Antibody variants against NAD(P)H-quinone oxidoreductase subunit I

The chemical problem at this site was a mixed surface: proline, valine and leucine side chains lay among acidic residues, lysines and asparagines. Burying nonpolar surface is generally favorable, whereas burying a polar group costs hydration that a new partner has to repay. The target was a bacterial sequence annotated as NAD(P)H-quinone oxidoreductase subunit I, chloroplastic, possibly a single domain of it, and the binder was an antibody Fv.

Target sequence: MGAAFPMQAANCKQPPGIIVPVVNLKRCEGKADCVPVCPENVFEVRRIDDADFQALGFMNRLKLRVHGMQVAYTPNADACRACGLCVKACPEHAITLTRR

Starting design: VH: QVQLVQSGAEVKKPGSSVKVSCKASGGSLKHSLVSWVRQAPGQGLEYLGWILPSSDFPKYNEKFKGRVTITADKSTSTAYMELSSLRSEDTAVYYCARPTDEPKPYNPLGYWGQGTMVTVSS VL: DVVMTQSPLSLPVTLGQPASISCRSSQSFGGSYLLGLLYWFQQRPGQSPRRLIYKASNRDSGVPDRFSGSGSGTDFTLKISRVEAEDVGVYYCMQSLRGPGTFGQGTKLEIK

A model of the two together, with the target as the first chain:
């Protein structure tokens, strides 16, 4: 008899908080498609924090002003189960799933 | 300036299907989450589901899953809701709705269509 | 599923007097960022619904300042400071915390 058979987990979503979304603030335009599609309400689209804004290059700051200063944050990332819906839904391809 | 214009009233027999259209003018649907909401006579509002046309991703109210199909055609700026296996209790006004452009971010159900009366009777 | 319970269901009000409508959610809007998922709608007789309040407390464009929304957690309130004849209709709260969304039962506001 071999070791435990972990193959039962192949069809399950990840445990919460292991693989989480990361938003690329250079690409995000605040379109918020990630918000309705996330079953765990991971995302908040709001005005970019001043520190994050100042960390952008000049052209990215200018672009963001044109789009209303809104970006997606992930305040509930601990609840993410890595379903990938946010990645698929983002029109600017600003979201990746990353193991933390 | 955005208008959502819905198809006309329909009278249907039990067991049949209905497909209601919702066409945007003065704006586009492809960047907007399009919702469908119904209201039976004298009753409250009931959410059926929505579609995000840019990713062709629908979400349905579990009550109607299996009977409702929501689709969108980005090229014609038209969304559709089809309800199958109709019953008399499906008699209602069916509304489409989409977000306003402002304020950002996601702000659903800002612009509403005029409603489509669907009557199911024997 | 998230259930939204409104109170009262029928609200007769004298012109010029305040009105208050309660909405209770079966699940908490715990974080402040989740308040963006609570909305209020008005439906005048014979018309399509109209969004009044988004993010629990922000008035939509063109909504008179006599309307205000408040609340957090599970309890939310729509207030009309001085009811006018044009305010007759049915008011609904709605959550989008769990998709696609759920309306309350509605509160019918009438002039006495």
């Amino acid at each position: 008899m071999g070791a435990a058979f972990p193959m039962q987990a192949a069809n399950c979503k990840q445990p919460p908080g292991i693989i989480v979304p990361v938003v690329n603030l250079k690409r995000c335009e605040g379109k918020a498609d990630c918000v309705p599609v996330c079953p765990e309400n991971v995302f908040e689209v709001r005005r970019i924090d001043d520190a994050d804004f100042q960390a952008l290059g000049f052209m990215n700051r200018l672009k963001l002003r044109v789009h209303g200063m809104q970006v997606a944050y992930t305040p509930n990332a601990d609840a993410c189960r890595a379903c990938g819906l946010c990645v698929k839904a983002c029109p600017e391809h600003a979201i990746t799933l990353t193991r933390r | 300036q955005v208008q959502l214009v819905q198809s006309g009233a329909e009278v249907k027999k039990p067991g049949s299907s209905v497909k209601v259209s919702c066409k945007a003018s003065g704006g586009s649907l492809k960047h907007s989450l399009v919702s469908w909401v119904r209201q039976a006579p004298g009753q409250g509002l009931e959410y059926l589901g929505w579609i995000l046309p840019s990713s062709d991703f629908p979400k349905y109210n579990e009550k109607f899953k299996g009977r409702v199909t929501i689709t969108a055609d980005k090229s014609t700026s038209t969304a559709y809701m089809e309800l199958s296996s109709l019953r008399s209790e499906d008699t209602a006004v069916y509304y489409c709705a989409r977000p306003t452009d402002e304020p950002k971010p996601y702000n659903p159900l800002g612009y509403w269509g005029q409603g489509t009366m669907v009557t199911v009777s024997s | 599923d998230v259930v939204m319970t409104q109170s009262p269901l029928s609200l007769p009000v004298t012109l010029g007097q305040p009105a208050s409508i309660s909405c209770r959610s079966s699940q908490s809007f715990g974080g402040s960022y989740l308040l963006g998922l609570l909305y209020w709608f008005q439906q005048r007789p014979g018309q399509s619904p109209r969004r009044l309040i988004y993010k629990a407390s922000n008035r939509d464009s063109g909504v008179p300042d006599r309307f205000s929304g408040s609340g957090s957690g599970t309890d939310f309130t729509l207030k009309i400071s001085r009811v006018e004849a044009e305010d007759v209709g049915v008011y609904y709260c709605m959550q989008s915390l769990r998709g696609p969304g759920t309306f309350g039962q509605g509160t019918k506001l009438e002039i006495k």

Binder residues are marked VH or VL, and numbering is sequential along each chain. At the start, VH Leu33, Trp50 and Tyr106 gathered around target Pro36, VH Phe57 lay against target Val37 and Leu85, and VH Leu52 and Ser54 met target Asp33. VL Leu34 and the backbone of VL Leu97 engaged target Asn41, while VL Tyr33 rested on target Glu44 and Pro75.

Every structure and every effect on binding described here came from computation rather than experiment. Each step was made on the best design so far, the incumbent, and compared with it.

1. VH Trp50Val came out far behind the starting design in the prediction. The tryptophan in CDR-H2 had packed against target Pro36, and the valine variant could not be placed with confidence. An indole offers a broad face to a proline ring, and valine was probably too short to replace it.

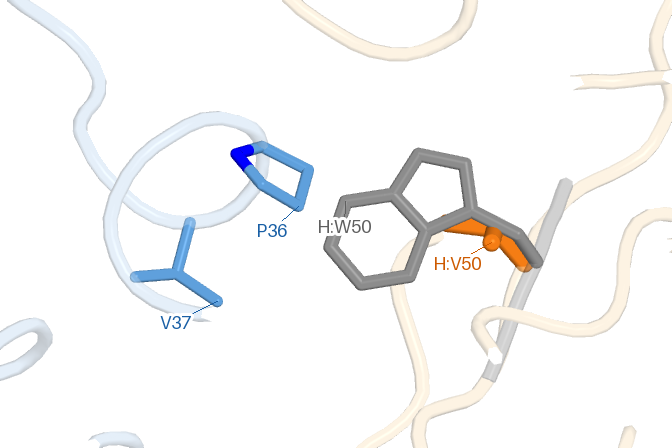
VH Trp50Val is laid onto the earlier pose near target Pro36 and Val37, with the old side chain gray, the new one orange and target residues blue. Dashes in these pictures mark polar contacts in a single prediction; only those that persist from model to model count as bonds in the text.

2. VH Tyr106Lys was predicted to be severely damaging. This CDR-H3 tyrosine had also lain against target Pro36, and no reliable pose emerged with lysine. Putting a charge where a ring had covered nonpolar surface was a plausible cause.

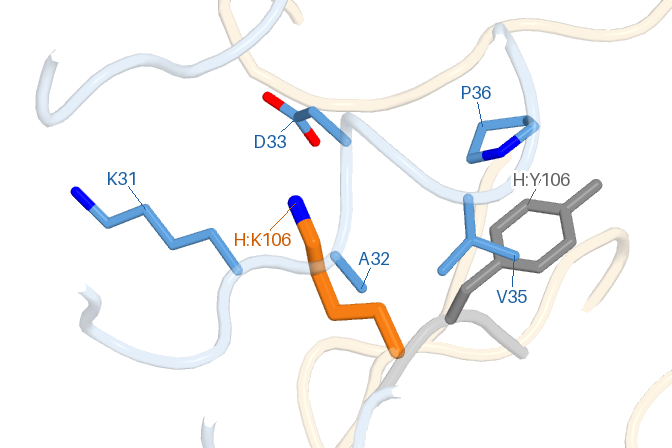
VH Tyr106Lys is shown with target Lys31, Ala32, Asp33, Val35 and Pro36.

3. VH Pro58Thr scored above the starting design and became the incumbent. Neither residue at this CDR-H2 position touched the target consistently. Elsewhere, VL Tyr33 gained a hydrogen bond to target Asn76 and left target Glu44, while VL Leu37 reached target Asn41. The effect seemed indirect, perhaps arising from a backbone freed of proline's constraint.

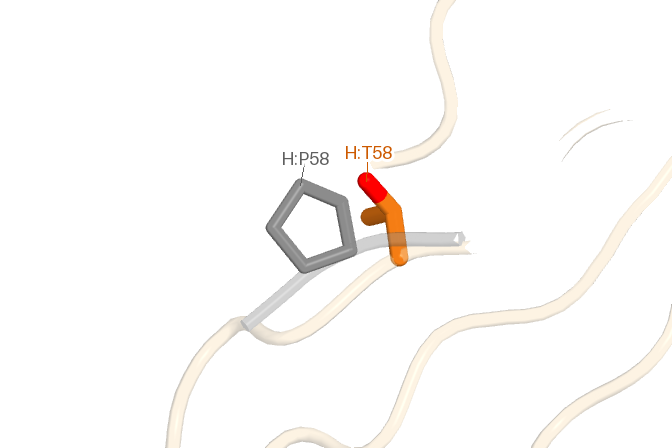
VH Pro58Thr is shown with no target residue near enough to draw.

4. VH Phe57Asn was expected to reduce affinity sharply. The phenyl ring in CDR-H2 had covered target Val37 and Leu85, and the variant had no dependable pose. A small polar amide was presumably a poor partner for these aliphatic side chains.

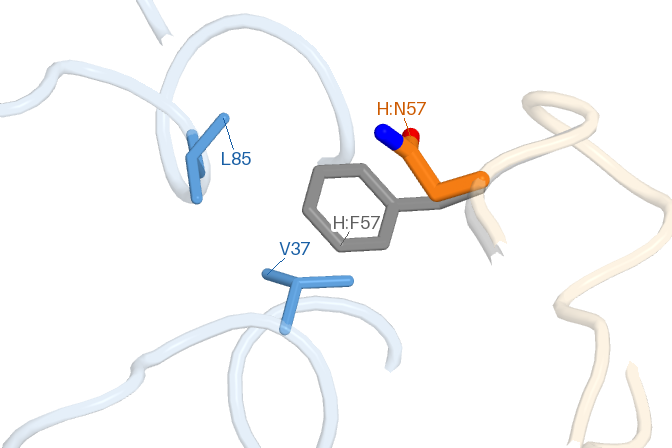
VH Phe57Asn is laid onto the earlier pose beside target Val37 and Leu85.

5. VH Pro105Gly came out ahead in the prediction and was carried forward. The CDR-H3 proline had rested on target Val45, whereas glycine only grazed target Gly30, Ala32 and Val45. The pose shifted: VL Tyr33 regained target Glu44, VH His31 lost its hold on target Asp33, and VL Leu37 drew away from target Asn41. These contacts did not readily explain the gain, though a more flexible loop may have let the Fv settle better.

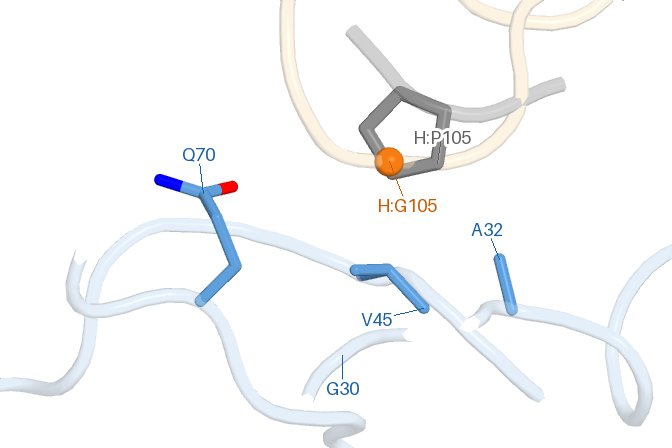
VH Pro105Gly appears with target Gly30, Ala32, Val45 and Gln70.

6. VH Phe57Ile was predicted to be advantageous and was kept. Isoleucine met the same target residues as the ring had in the incumbent: Val37, Leu85, Lys88 and Ala89. Nearby, VH Leu52 reached target Ala89 and VH Ser55 reached target Lys88, although VL Tyr33 lost target Asn76. A smaller hydrophobic side chain may have let CDR-H2 sit closer while still covering the patch.

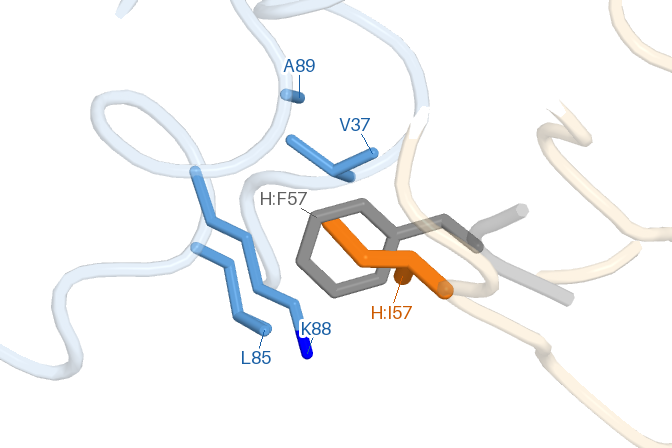
VH Phe57Ile is shown against target Val37, Leu85, Lys88 and Ala89.

7. VL Gly36Asn scored about level with the incumbent and was not adopted. Glycine in CDR-L1 had made no steady contact, and asparagine only brushed target Glu44. VH His31 also picked up target Pro91, but these additions apparently mattered little.

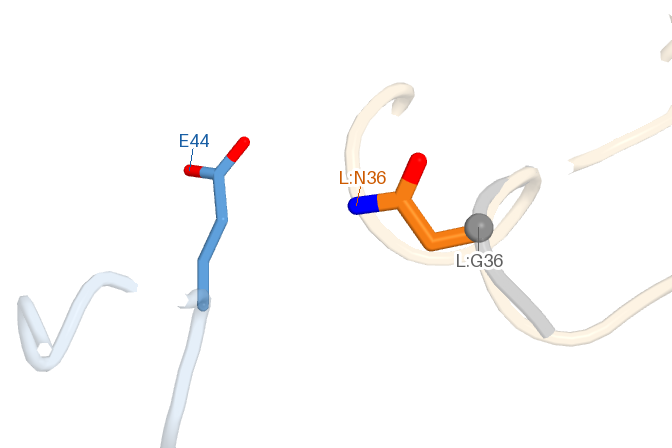
VL Gly36Asn is shown near target Glu44.

8. VH Leu52Trp, VH Ser55Met, VL Leu34Phe and VL Ser96Thr together scored far below the incumbent. VH Trp52 kept target Asp33 and traded Ala89 for Pro36 and Val37, while VH Met55 added target Ala89 to Lys88. VL Phe34 only skimmed target Asn41 and Asn76, where leucine had packed on Asn41, and VL position 96 stayed marginal. Meanwhile VH Trp50 and Ile57 both lost target Val37, and VH Ile57 lost target Lys88. The larger residues may have crowded out useful neighbors, but no single change could be blamed.

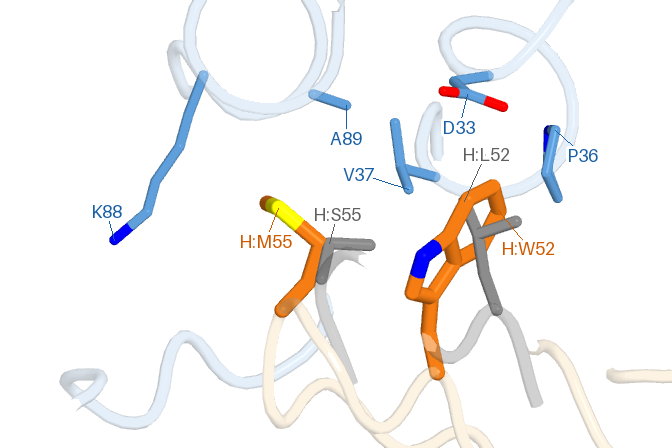
VH Leu52Trp and Ser55Met appear with target Asp33, Pro36, Val37, Lys88 and Ala89.

9. VH Ser55Asn was predicted to be tolerated, with no clear gain, so serine stayed. Asparagine kept the CDR-H2 contact with target Lys88 and added a hydrogen bond to its backbone, and VH Gly105 formed a backbone hydrogen bond with target Gly30. The new bonds may only have repaid those given up to water.

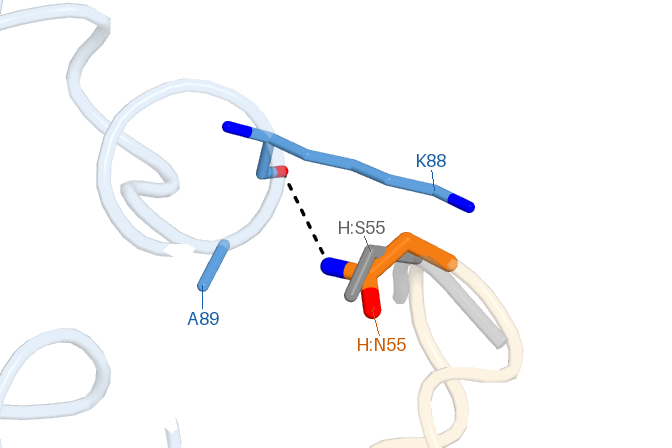
VH Ser55Asn is shown beside target Lys88 and Ala89.

10. VL Leu37Phe left the predicted affinity about unchanged and was set aside. Leucine in CDR-L1 had scarcely reached target Val35 and Asn41, and the ring packed against both. However, VL Leu34 lost its contact with target Asn41, suggesting that one contact had simply replaced another.

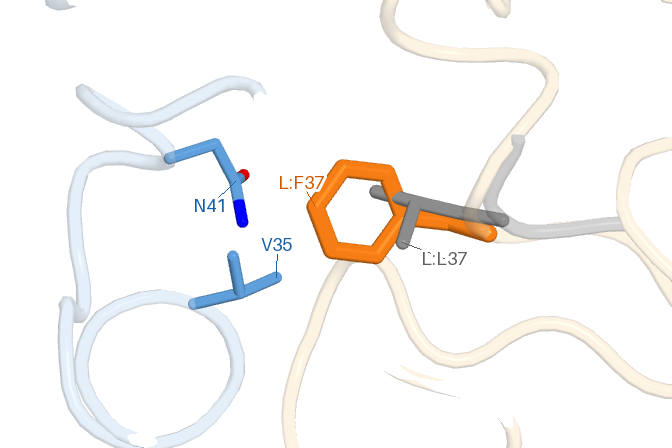
VL Leu37Phe is shown with target Val35 and Asn41.

11. VL Arg98Val came out even in the prediction, and the incumbent stood. The CDR-L3 arginine had bonded to the backbone of target Pro39 in the starting design, but by now only grazed that residue. Valine made no steady contact, so little seemed to depend on this side chain or its charge.

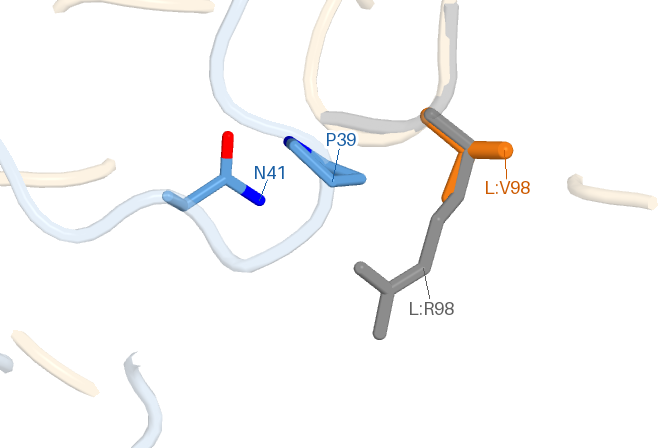
VL Arg98Val appears near target Pro39 and Asn41.

12. VH Ile57Leu scored about the same as the incumbent, which kept its isoleucine. Leucine retained target Val37, Lys88 and Ala89 but lost Leu85. The patch apparently accepted either branching pattern in an aliphatic side chain of this size.

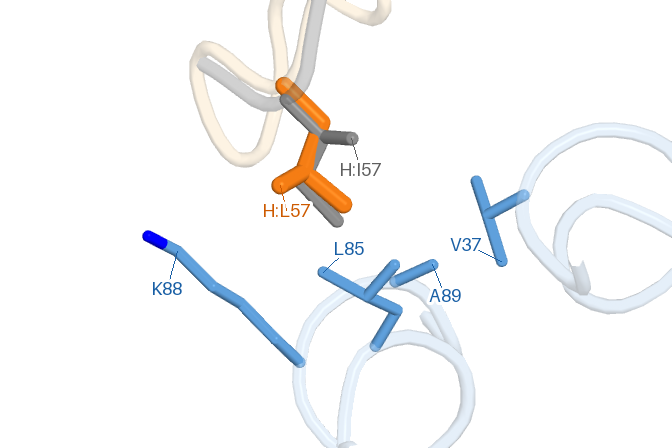
VH Ile57Leu is shown against target Val37, Leu85, Lys88 and Ala89.

13. VL Leu34Ile was predicted to be neutral and was not taken forward. Leucine in CDR-L1 had packed against target Asn41, and isoleucine touched it more lightly. Similar nonpolar bulk seemed sufficient despite the looser contact.

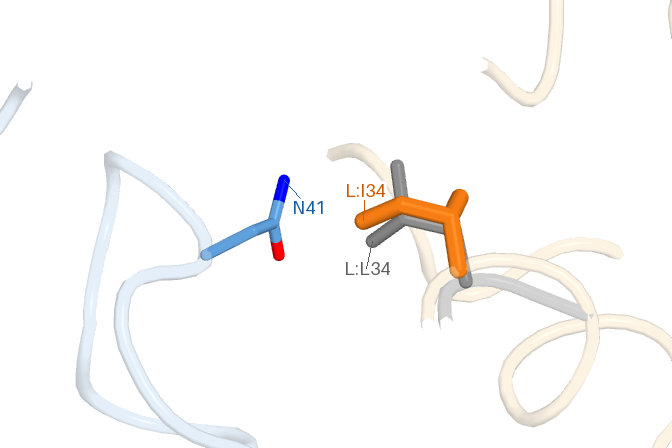
VL Leu34Ile is shown beside target Asn41.

14. VH Ser28Thr, VH His31Tyr, VH Lys104Gly and VL Phe29Leu, made together, came out behind in the prediction. In CDR-H1, VH Tyr31 packed on target Lys31 and Ala32 and bonded to target Gln70, where histidine had lacked a steady contact. VH Lys104 had lain against target Gln70, and its replacement only brushed target Val45. VH position 28 and VL position 29 made no steady contact before or after. The pose shifted, with VH Ser54 bonding to target Asp33, VH Tyr106 reaching target Ala32 and VH Ser55 leaving target Lys88. The contacts did not explain the decline or single out a cause.

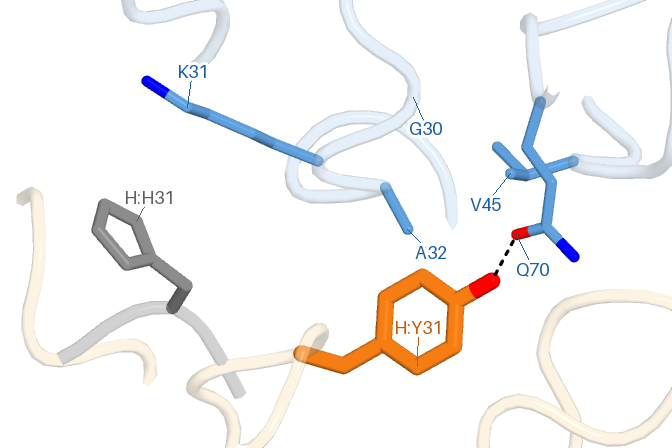
VH His31Tyr is shown with target Gly30, Lys31, Ala32, Val45 and Gln70, the old binder laid onto the new pose.

15. VH Lys104Gly, VH Tyr106Leu, VL Gly36Asn and VL Arg98Leu were jointly expected to enhance affinity, and all four entered the incumbent. VH Leu106 lay on target Ala32 and Asp33, where tyrosine had covered Val35 and Pro36. VH Gly104 exchanged lysine's packing on target Gln70 for glancing contacts around it. VL Asn36 brushed target Glu44, and VL Leu98 had no steady partner. Elsewhere, VH His31 reached target Lys31 and VH Ser54 bonded to target Asp33, while VH Leu52 and Ser55 left target Ala89 and Lys88, respectively. A slimmer CDR-H3 was a plausible explanation, since VL Gly36Asn alone and a similar change at VL position 98 had been neutral, but neither VH change was tested alone.

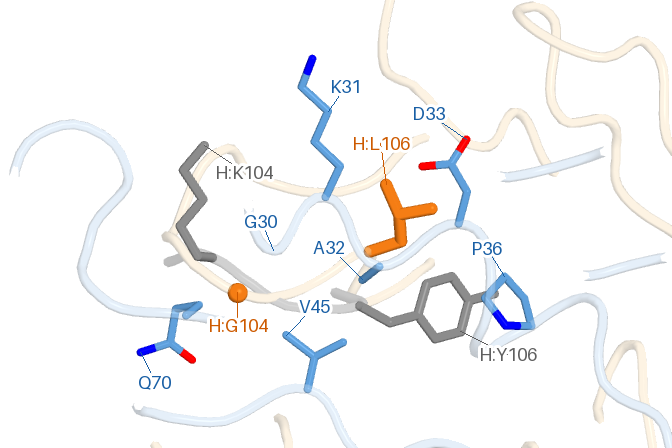
VH Tyr106Leu and Lys104Gly appear with target Gly30, Lys31, Ala32, Asp33, Pro36, Val45 and Gln70.

16. VL Leu34Ser was predicted to be highly damaging. Leucine had packed against target Asn41, whereas serine made no steady contact. VL Tyr33 lost its hydrogen bond to the backbone of target Asn41 and bonded to target Glu44 instead. VL Leu35 and Leu97 came to pack on target Asn41 but evidently did not compensate. Given the tolerance of isoleucine, the result pointed to a need for nonpolar bulk here.

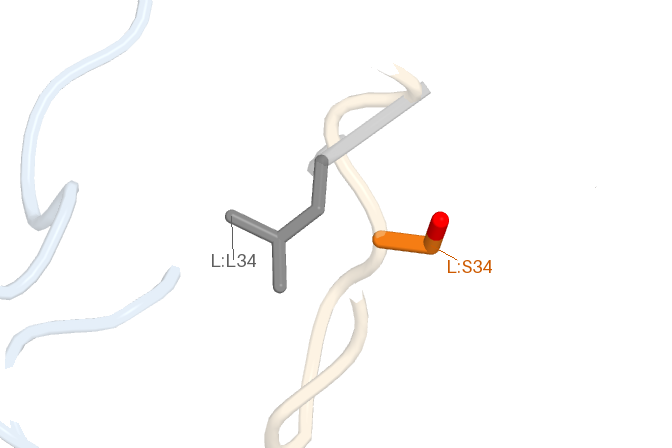
VL Leu34Ser is shown with the old binder laid onto the new pose and no target residue near enough to draw.

17. VH Ile57His scored far below the incumbent. Isoleucine had covered target Val37, Lys88 and Ala89. The variant took a different pose, with histidine against target Ala32 and Val45 and hydrogen bonded to target Gln70. The polar ring probably suited the original patch poorly, as asparagine had seemed to.

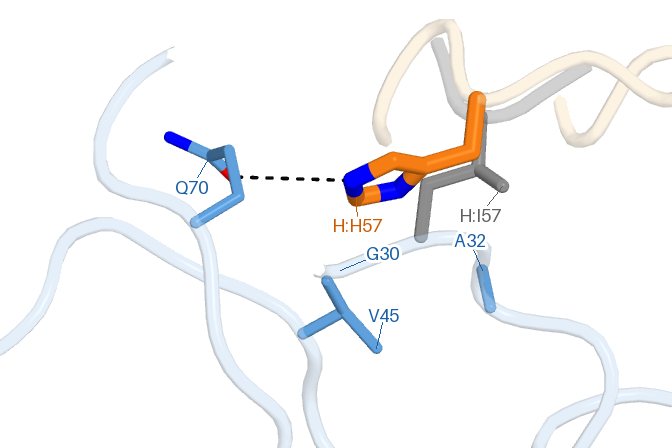
VH Ile57His is shown with target Gly30, Ala32, Val45 and Gln70, the old binder laid onto the new pose.

18. VH Ile57Trp fell far behind in the prediction. Isoleucine's fit against target Val37, Lys88 and Ala89 gave way to a complex that could not be modelled with confidence. Since phenylalanine had been accommodated and isoleucine preferred, the indole was probably too large.

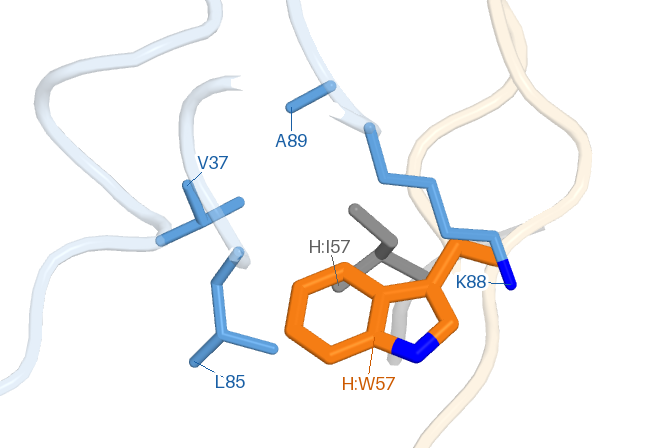
VH Ile57Trp is shown with target Val37, Leu85, Lys88 and Ala89.

The best design overall was the incumbent from step 15, which scored far above the start and had a confidently predicted interface. It carried VH Phe57Ile, Pro58Thr, Lys104Gly, Pro105Gly and Tyr106Leu, with VL Gly36Asn and Arg98Leu.

Final design: VH: QVQLVQSGAEVKKPGSSVKVSCKASGGSLKHSLVSWVRQAPGQGLEYLGWILPSSDITKYNEKFKGRVTITADKSTSTAYMELSSLRSEDTAVYYCARPTDEPGGLNPLGYWGQGTMVTVSS VL: DVVMTQSPLSLPVTLGQPASISCRSSQSFGGSYLLNLLYWFQQRPGQSPRRLIYKASNRDSGVPDRFSGSGSGTDFTLKISRVEAEDVGVYYCMQSLLGPGTFGQGTKLEIK

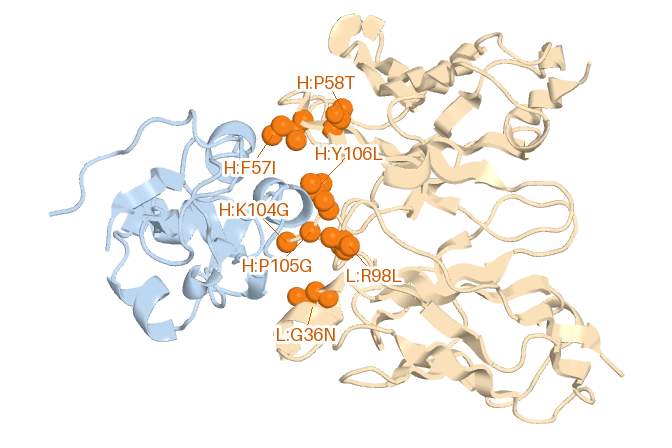
The whole final complex is shown with the target pale blue, the binder pale orange and the side chains that differ from the start as orange spheres.

The predictions favored a binder that covered the helical patch around target Pro36, Val37 and Ala89 with nonpolar side chains of the appropriate size. At VH position 50 they strongly preferred tryptophan to valine. At VH position 57 they favored isoleucine or leucine, with phenylalanine workable and asparagine, histidine and tryptophan to be avoided. At target Asn41 they favored leucine or isoleucine at VL position 34 over serine. In the final model, polar contacts bordered this packing: VH His31 and Ser54 bonded to target Asp33, and VL Tyr33 and the backbone of VL Leu97 bonded to target Asn41.

Around these anchors, the predictions preferred threonine at VH position 58 and glycine at VH position 105 to proline. VH position 106 accepted tyrosine or, alongside other changes, leucine, but lysine was strongly disfavored. Extra contacts from VH position 55 or VL positions 36 and 37 brought no clear predicted benefit by themselves, and the variant that enlarged several interface residues at once was expected to reduce affinity greatly.